A binder for this site on the transposase has to cover a hydrophobic stretch of helix while accommodating the acids, amides and backbone groups around it, which give up water at a cost unless offered another partner. All structures and binding changes here are computational predictions, not experimental observations.

The target sequence: MPPLARVSLFVDLCTSLICSARLAAWNIGEQTLAEEQLPEVITQMRSLNQEKLLFIYDRGYPSVKFIQQHYDLGVDFIFRLQKRNYSKLWEQILSGELDFDFILENEKLKNKMKGQKVRVIVLTLANGETEVLVTSLFDREKFTLEDISKAYVLRWHIEECYKRLKVGAELENFSGVNLEAVLQEFWANLVMCNILSLHMCDAQGPWNPDQISEYRLNFSVLFGVMRQKLYQV

The starting design, an 82-residue minibinder with three helices: SQRKRLRKQFQLNLVSILPGMSESNKKNGFDDEEIVRRVFSTVKSFLEDRFGDSDKEKLSSLIEIVDRERDELLDYIRRRNR

Backbone model:
Amino acid sequence: MPPLARVSLFVDLCTSLICSARLAAWNIGEQTLAEEQLPEVITQMRSLNQEKLLFIYDRGYPSVKFIQQHYDLGVDFIFRLQKRNYSKLWEQILSGELDFDFILENEKLKNKMKGQKVRVIVLTLANGETEVLVTSLFDREKFTLEDISKAYVLRWHIEECYKRLKVGAELENFSGVNLEAVLQEFWANLVMCNILSLHMCDAQGPWNPDQISEYRLNFSVLFGVMRQKLYQV
Amino acid sequence: SQRKRLRKQFQLNLVSILPGMSESNKKNGFDDEEIVRRVFSTVKSFLEDRFGDSDKEKLSSLIEIVDRERDELLDYIRRRNR
């Protein structure tokens, strides 16, 4: 059975709090949802005096347009690229370069959309697969390849935690008999996740973002942007 | 202070999803306060299912948080509607 909807989540990686969630019809891309969520999340965090923000994304999110939006809004990013995109970039990767600056262009809209400068990082995963990240973090002395890799691994940890939690399973296999019941279960699951995250921070003693500043790359908040699928049972 | 920031962050998230909760459930005749009570009641049920037999102290702590945050959100709704 096809999914009922796509779910786009913005999660604070250090606290595990879900800070934004959106639902859309299955045919609406995750990038479109994230484009709508990003300004709202930024406004929310800055109202809490969290000024320096880093957003970390899975595959399917990167585009020249979305990168431009991050630069326009004054926030930083780490994107993971898919193998099939950006042929000129992949030629340079195949030449053996592992950490370089690049102008990322939309090959179809080249004359209508200016290319965006990014830093490209090429990683070999434990399973032998190649992982390509693009980021706005150009200062190599401040942001080493290892620092960026560690930040990206934190996103994977939170994603795996949600897969193991009842919330992740129920988002994919809702038992509700109608759409309204499914949406109420969805919102209740989001609230439950955040109650658990808040309790975990309390139970572990002083959860202090300042004490983990090196894991945050001197950012106020690191966000993982995650996708989930919502199925009607 | 760190806990205060985290709690405020959590509250802003709840406020940001409230319009979606209200719009979906207004078709069923529920007002904003009833929607909040139903959602938070469902949260308690989920927590009881997960922790009720295995960790009653954790469940008690979680219920305390749920009740506090529900009441805070209801207070927000009442202030907004004045």
């Amino acid at each position: 059975m096809p999914p009922l909807a796509r779910v786009s989540l913005f999660v604070d990686l250090c606290t595990s709090l879900i800070c934004s969630a959106r639902l859309a019809a299955w045919n609406i891309g995750e990038q479109t949802l994230a484009e709508e969520q990003l300004p709202e999340v930024i406004t929310q965090m800055r109202s809490l005096n969290q000024e320096k923000l880093l957003f970390i994304y899975d595959r399917g999110y990167p585009s020249v347009k979305f990168i431009q939006q991050h630069y326009d809004l004054g926030v930083d990013f780490i994107f993971r690229l898919q193998k099939r995109n950006y042929s000129k970039l992949w030629e340079q990767i195949l030449s053996g370069e592992l950490d370089f600056d690049f102008i990322l262009e939309n090959e179809k809209l080249k004359n209508k959309m200016k290319g965006q400068k990014v830093r490209v990082i090429v990683l070999t995963l434990a399973n032998g697969e190649t992982e390509v990240l693009v980021t706005s973090l150009f200062d190599r002395e401040k942001f080493t390849l290892e620092d960026i890799s560690k930040a990206y691994v934190l996103r994977w940890h939170i994603e795996e935690c949600y897969k193991r939690l009842k919330v992740g399973a129920e988002l994919e296999n809702f038992s509700g008999v109608n759409l309204e019941a499914v949406l109420q279960e969805f919102w209740a699951n989001l609230v439950m996740c955040n109650i658990l995250s808040l309790h975990m921070c309390d139970a572990q003693g002083p959860w202090n973002p300042d004490q983990i500043s090196e894991y945050r790359l001197n950012f106020s908040v690191l966000f993982g942007v995650m996708r989930q699928k919502l199925y009607q049972v | 202070s760190q806990r205060k920031r985290l709690r405020k962050q959590f509250q802003l998230n709840l406020v940001s999803i409230l319009p979606g909760m209200s719009e979906s459930n207004k078709k069923n005749g529920f007002d904003d306060e009833e929607i909040v009570r139903r959602v938070f009641s469902t949260v308690k049920s989920f927590l009881e299912d997960r922790f009720g037999d295995s960790d009653k102290e954790k469940l008690s702590s979680l219920i305390e948080i749920v009740d506090r945050e529900r009441d805070e959100l209801l207070d927000y709704i009442r202030r907004r509607n004045r």

Binder helix 1 lies against target Leu17, Cys19 and Leu48, while helices 2 and 3 cover the target helix from Ala188 to His199. Each round mutates the reference, meaning the best design so far, and is judged against it.

## Round 1: Ser16Ala and Ile65Ala

Binder Ser16 grazes target Cys19, Glu40 and Gln44, while binder Ile65 rests on target Ile195 and His199. After both become alanine, the binder is predicted to bind far more loosely. No reliable bound arrangement emerges. Losing either the hydroxyl or the hydrophobic bulk could be responsible.

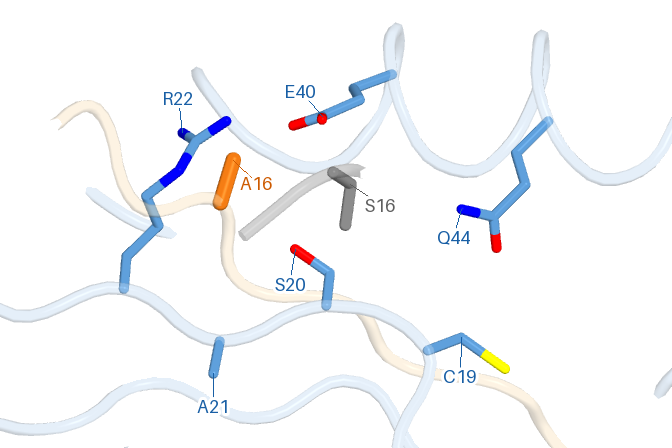
Ser16Ala overlaid on the earlier pose near target Cys19, Glu40 and Gln44, with the old side chain gray, the new orange and target residues blue. Throughout, dashed lines are the polar contacts of just the one model drawn; the text follows the consensus of the predictions, so the two can differ.

## Round 2: Ser16Pro

The same lightly engaged serine now changes alone. Ser16Pro is predicted to make the binder bind much worse, again without a dependable pose. Proline lacks an amide hydrogen and restricts the backbone, so it plausibly distorts helix 1.

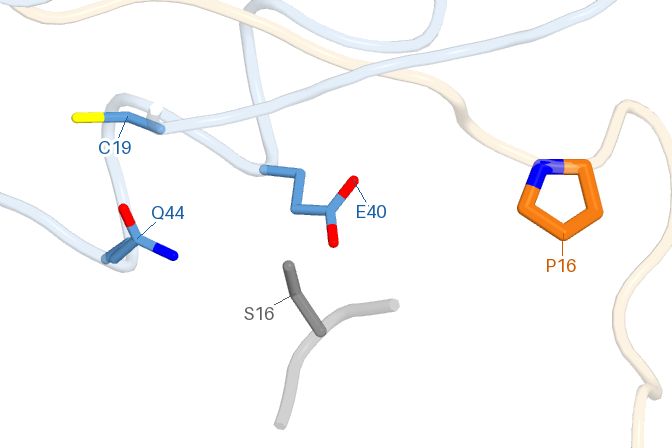
Ser16Pro overlaid on the earlier pose, beside target Cys19, Glu40 and Gln44.

## Round 3: Ser16Ala and Arg50Met

Ser16Ala returns with a mutation of binder Arg50, which brushes target Val167 and Met192 from helix 2. Under this pair, predicted affinity moves sharply downward, and the binder cannot be placed with confidence. The recurring loss of serine is suspicious, but the alanine is never tested alone.

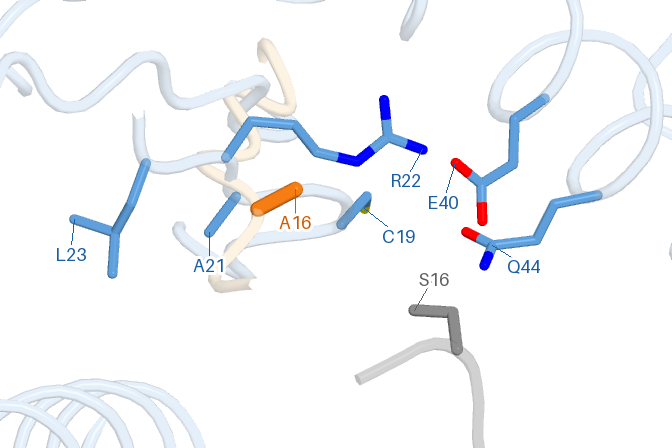
Ser16Ala overlaid on the earlier pose, among target Cys19, Ala21, Glu40 and Gln44.

## Round 4: Phe40Tyr

Binder Phe40, in helix 2, leans on target Val191. The Phe40Tyr variant's modelled grip is looser than before. Tyrosine keeps that contact, and binder Ile17 gains target Trp187, so the contacts do not explain the loss. Perhaps the hydroxyl is awkward to bury.

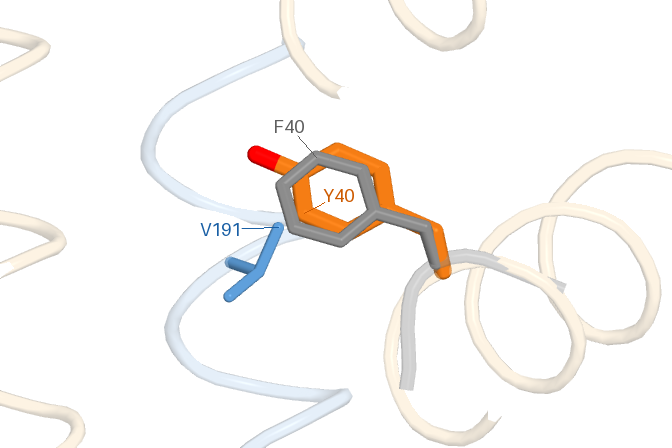
Phe40Tyr beside target Val191.

## Round 5: Leu47Phe

Binder Leu47, in helix 2, touches target Met192. After Leu47Phe, the binder is predicted to bind more tightly. The ring keeps Met192 and reaches target Ile195 and Leu196, probably filling hydrophobic space that leucine leaves open. Elsewhere, binder Gln2, Ile17 and Ser24 gain target Pro206, Trp187 and Leu183, respectively. This variant becomes the reference.

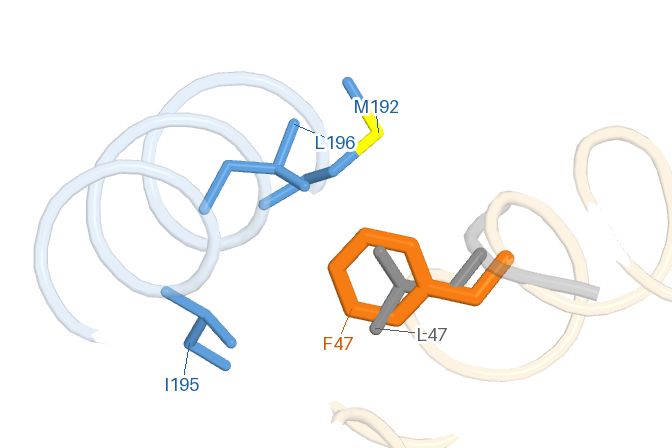
Leu47Phe with target Met192, Ile195 and Leu196.

## Round 6: Arg38Glu and Val43Ile

In binder helix 2, Arg38 makes a backbone hydrogen bond with target Gln184, and Val43 nestles against target Ala188, Val191 and Met192. Together the mutations are predicted to make binding much worse. Glu38 only skims Gln184, and Ile43 trades Ala188 for target Ile195. Distant contacts with target Pro206, Cys201 and Trp187 also go. Either the charge reversal or the added bulk may unseat the helix.

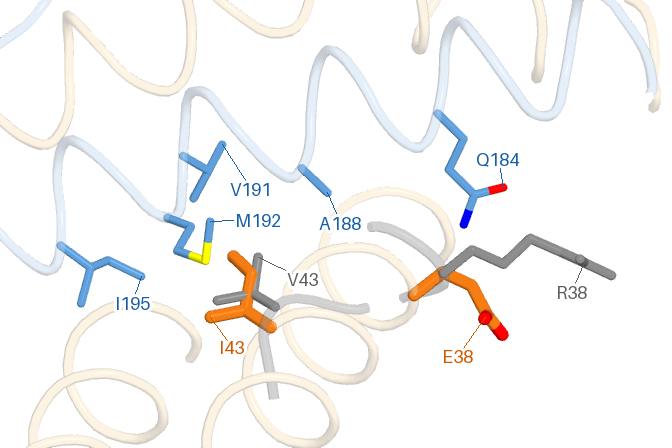
Arg38Glu and Val43Ile with target Gln184, Ala188, Val191, Met192 and Ile195.

## Round 7: Leu14His and Phe40Leu

Binder Leu14 and Phe40 converge on target Val191 from helices 1 and 2. Under these mutations, computed affinity drops steeply, leaving no trustworthy pose. A polar imidazole and a smaller neighbor may both spoil the hydrophobic cover over that valine.

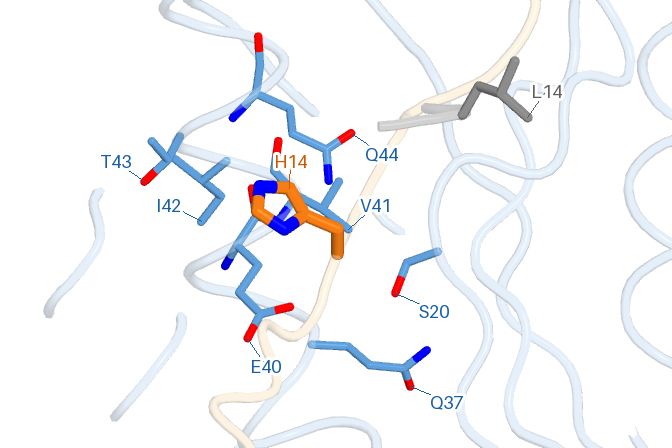
Leu14His overlaid on the earlier pose, with target Ser20, Glu40 and Gln44.

## Round 8: Leu12Thr and Ser16Val

In binder helix 1, Leu12 lies against target Gln44 and Leu48, and Ser16 lightly meets target Cys19 and Gln44. This variant's predicted grip is far looser, and its placement is uncertain. Both replacements are beta-branched, which could destabilize the helix.

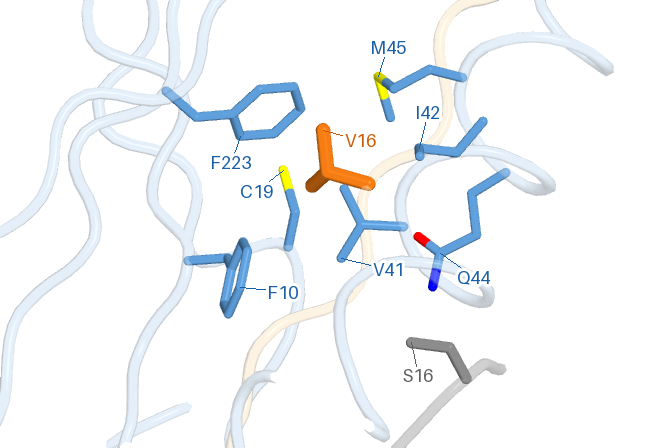
Ser16Val overlaid on the earlier pose, with target Cys19, Gln44 and Met45.

## Round 9: Phe47Ala

Binder Phe47 spans target Met192, Ile195 and Leu196. After Phe47Ala, the binder is expected to bind much more loosely. Alanine scarcely reaches Met192, and several outlying contacts vanish, although binder Glu69 gains a hydrogen bond to target His199. Alanine, leucine and phenylalanine together suggest that this position rewards hydrophobic volume.

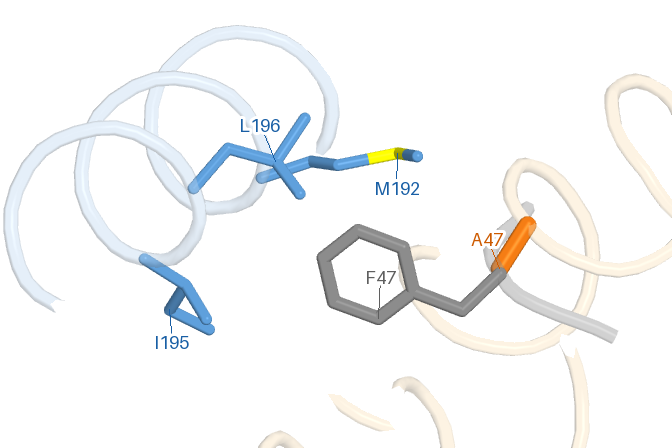
Phe47Ala facing target Met192, Ile195 and Leu196.

## Round 10: Leu6Met and Phe40Ile

Binder Leu6, in helix 1, touches target Thr15 and Cys201, while Phe40 meets target Val191. The mutations are expected to make the binder bind far worse. The pose shifts: Met6 contacts target Thr15, Leu17 and Leu198, Ile40 has no stable target partner, and binder Leu62 leaves target His199. The lost ring may have braced the interface, though methionine could share the blame.

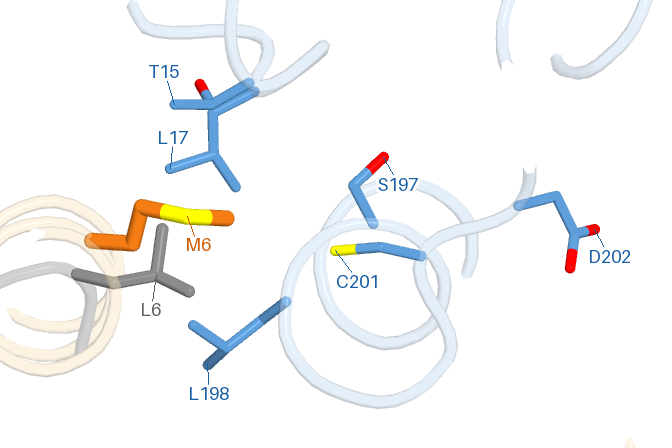
Leu6Met with target Thr15, Leu17, Leu198 and Cys201.

## Round 11: Ile65His

Binder Ile65 covers target Ile195 and His199 from helix 3. Under Ile65His, predicted affinity moves downward. Histidine retains Ile195 but exchanges His199 for target Leu198. A polar ring probably suits these aliphatic neighbors less well than isoleucine does.

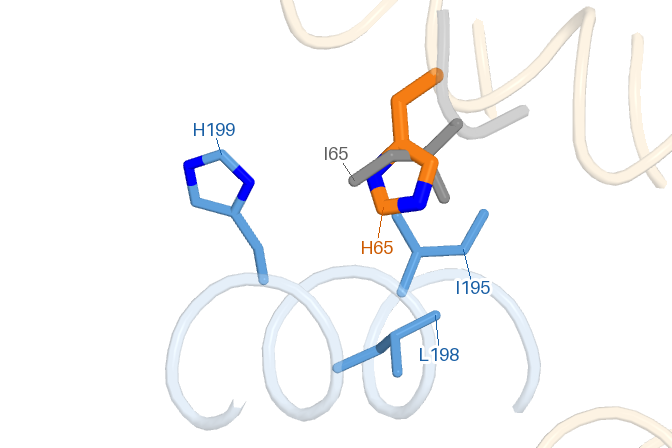
Ile65His with target Ile195, Leu198 and His199.

## Round 12: Asn13Ser and Phe46Lys

Binder Asn13, in helix 1, touches target Cys19, and binder Phe46, in helix 2, lies across target Glu185, Ala188, Asn189 and Met192. The variant's modelled grip is tighter than before. Ser13 hydrogen-bonds to target Gln44, while Lys46 forms a salt bridge with Glu185 and still touches Met192. Binder Ser16 gains a hydrogen bond to the target Cys19 backbone, and packing around target Trp187 rearranges.

Lysine seems suited to this boundary, offering methylenes to the methionine and a charge to the acid, but neither mutation can be credited alone. Both join Phe47 in the reference.

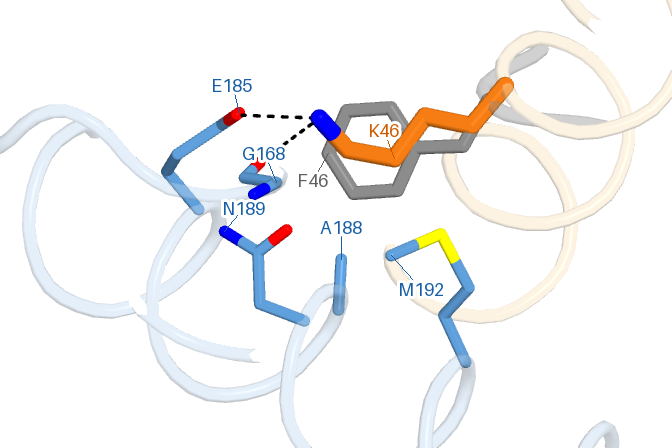
Phe46Lys with target Glu185, Ala188, Asn189 and Met192.

## Round 13: Phe10Tyr

Binder Phe10, in helix 1, sits among target Leu17, Asn194, Ile195 and Leu198. Phe10Tyr is predicted to make binding worse. The ring loses Ile195, although binder Arg3 gains a salt bridge with target Asp202. This largely nonpolar pocket probably accommodates a hydroxyl poorly.

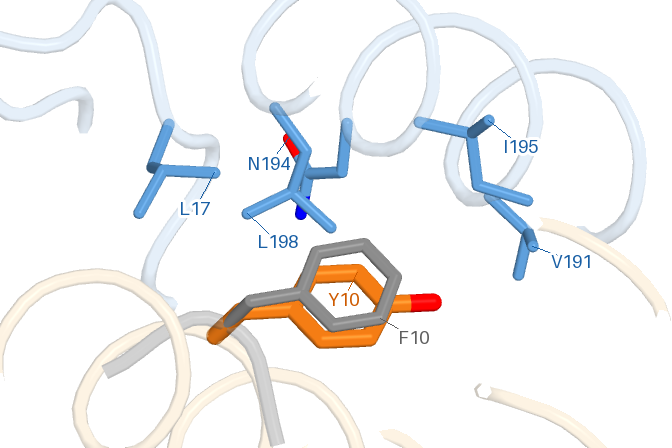
Phe10Tyr among target Leu17, Asn194, Ile195 and Leu198.

## Round 14: Gln9His

Binder Gln9, in helix 1, hydrogen-bonds to target Asp12 and lies against target Leu17, Met45 and Leu48. Under Gln9His, computed affinity hardly moves. Histidine preserves all these interactions, apparently standing in for the amide. The reference keeps glutamine.

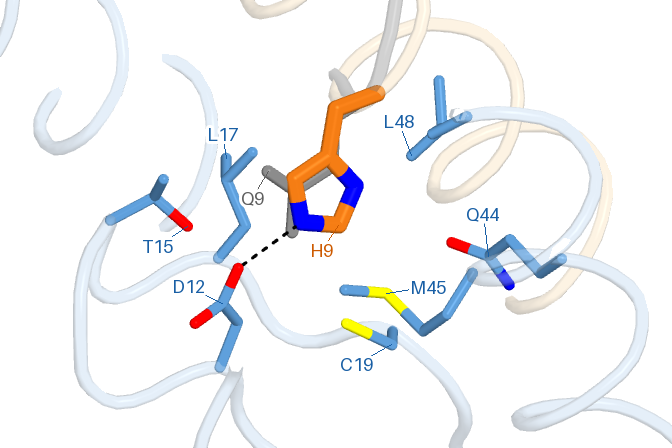
Gln9His with target Asp12, Leu17, Met45 and Leu48.

## Round 15: Gln9Leu and Ser13Asn

Binder Gln9 and Ser13 hydrogen-bond to target Asp12 and Gln44, respectively. After these mutations, the binder is predicted to bind more loosely. Leu9 keeps the packing but cannot bond to Asp12. Asn13 gives up Gln44, touching target Cys19 and bonding to the target Ile18 backbone instead. Binder Arg3 and Ser16 lose their bonds to the target backbone. The thinner polar network is a plausible cause, with each mutation's share unresolved.

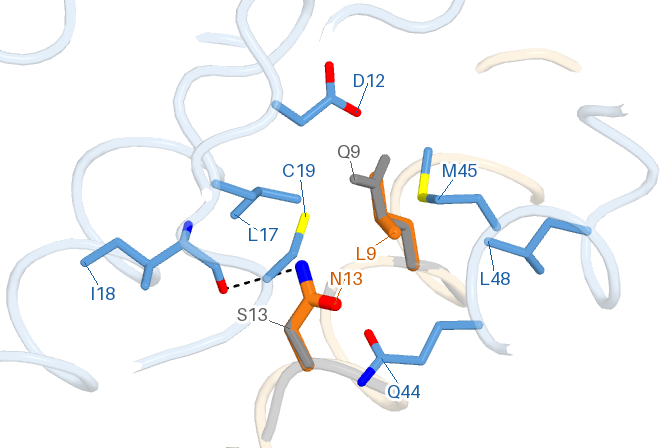
Gln9Leu and Ser13Asn with target Asp12, Ile18, Cys19 and Gln44.

## Round 16: Gln2Ser and Asn28Phe

Binder Gln2, at the start of helix 1, touches target Pro206, while binder Asn28, in a loop, has no persistent target partner. The variant's predicted grip is about as tight as before. Ser2 lets go, and Phe28 finds target Leu179 and Leu183. These peripheral changes may cancel, or both may matter little. Neither is kept.

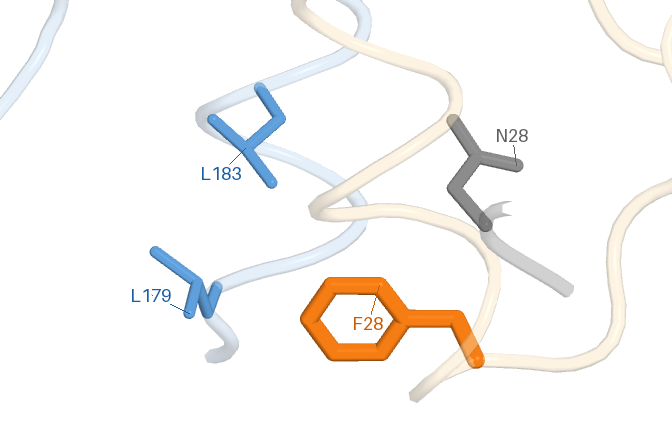
Asn28Phe near target Leu179 and Leu183, with the old binder overlaid on the new pose.

## What the target wants

The best design carries Asn13Ser, Phe46Lys and Leu47Phe, and is predicted to bind far better than the start, with a confidently modelled interface.

Its sequence: SQRKRLRKQFQLSLVSILPGMSESNKKNGFDDEEIVRRVFSTVKSKFEDRFGDSDKEKLSSLIEIVDRERDELLDYIRRRNR

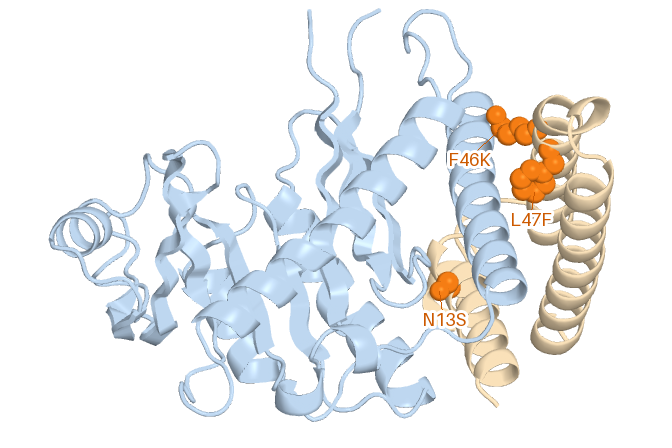
The final complex, with the target pale blue, the binder pale orange and side chains that differ from the start as orange spheres.

The predictions favor a hydrophobic center over target Val191, Met192, Ile195 and Leu196. On the binder, single mutations support a large nonpolar ring at 47, phenylalanine over tyrosine at 10 and 40, and isoleucine over histidine at 65. Keeping binder Leu14 and Val43 also looks prudent, though that evidence comes from paired mutations.

Around this center, they favor matched polar groups: glutamine or histidine at binder position 9 for target Asp12 and, as a pair, binder Ser13 and Lys46 for target Gln44 and Glu185. Binder Ser16 is best retained beside the target Cys19 backbone, since every variant lacking it fares badly, although only proline is tested alone. The predictions argue against shrinking the central side chains, adding polar groups among them, or putting residues that disfavor helices into helix 1.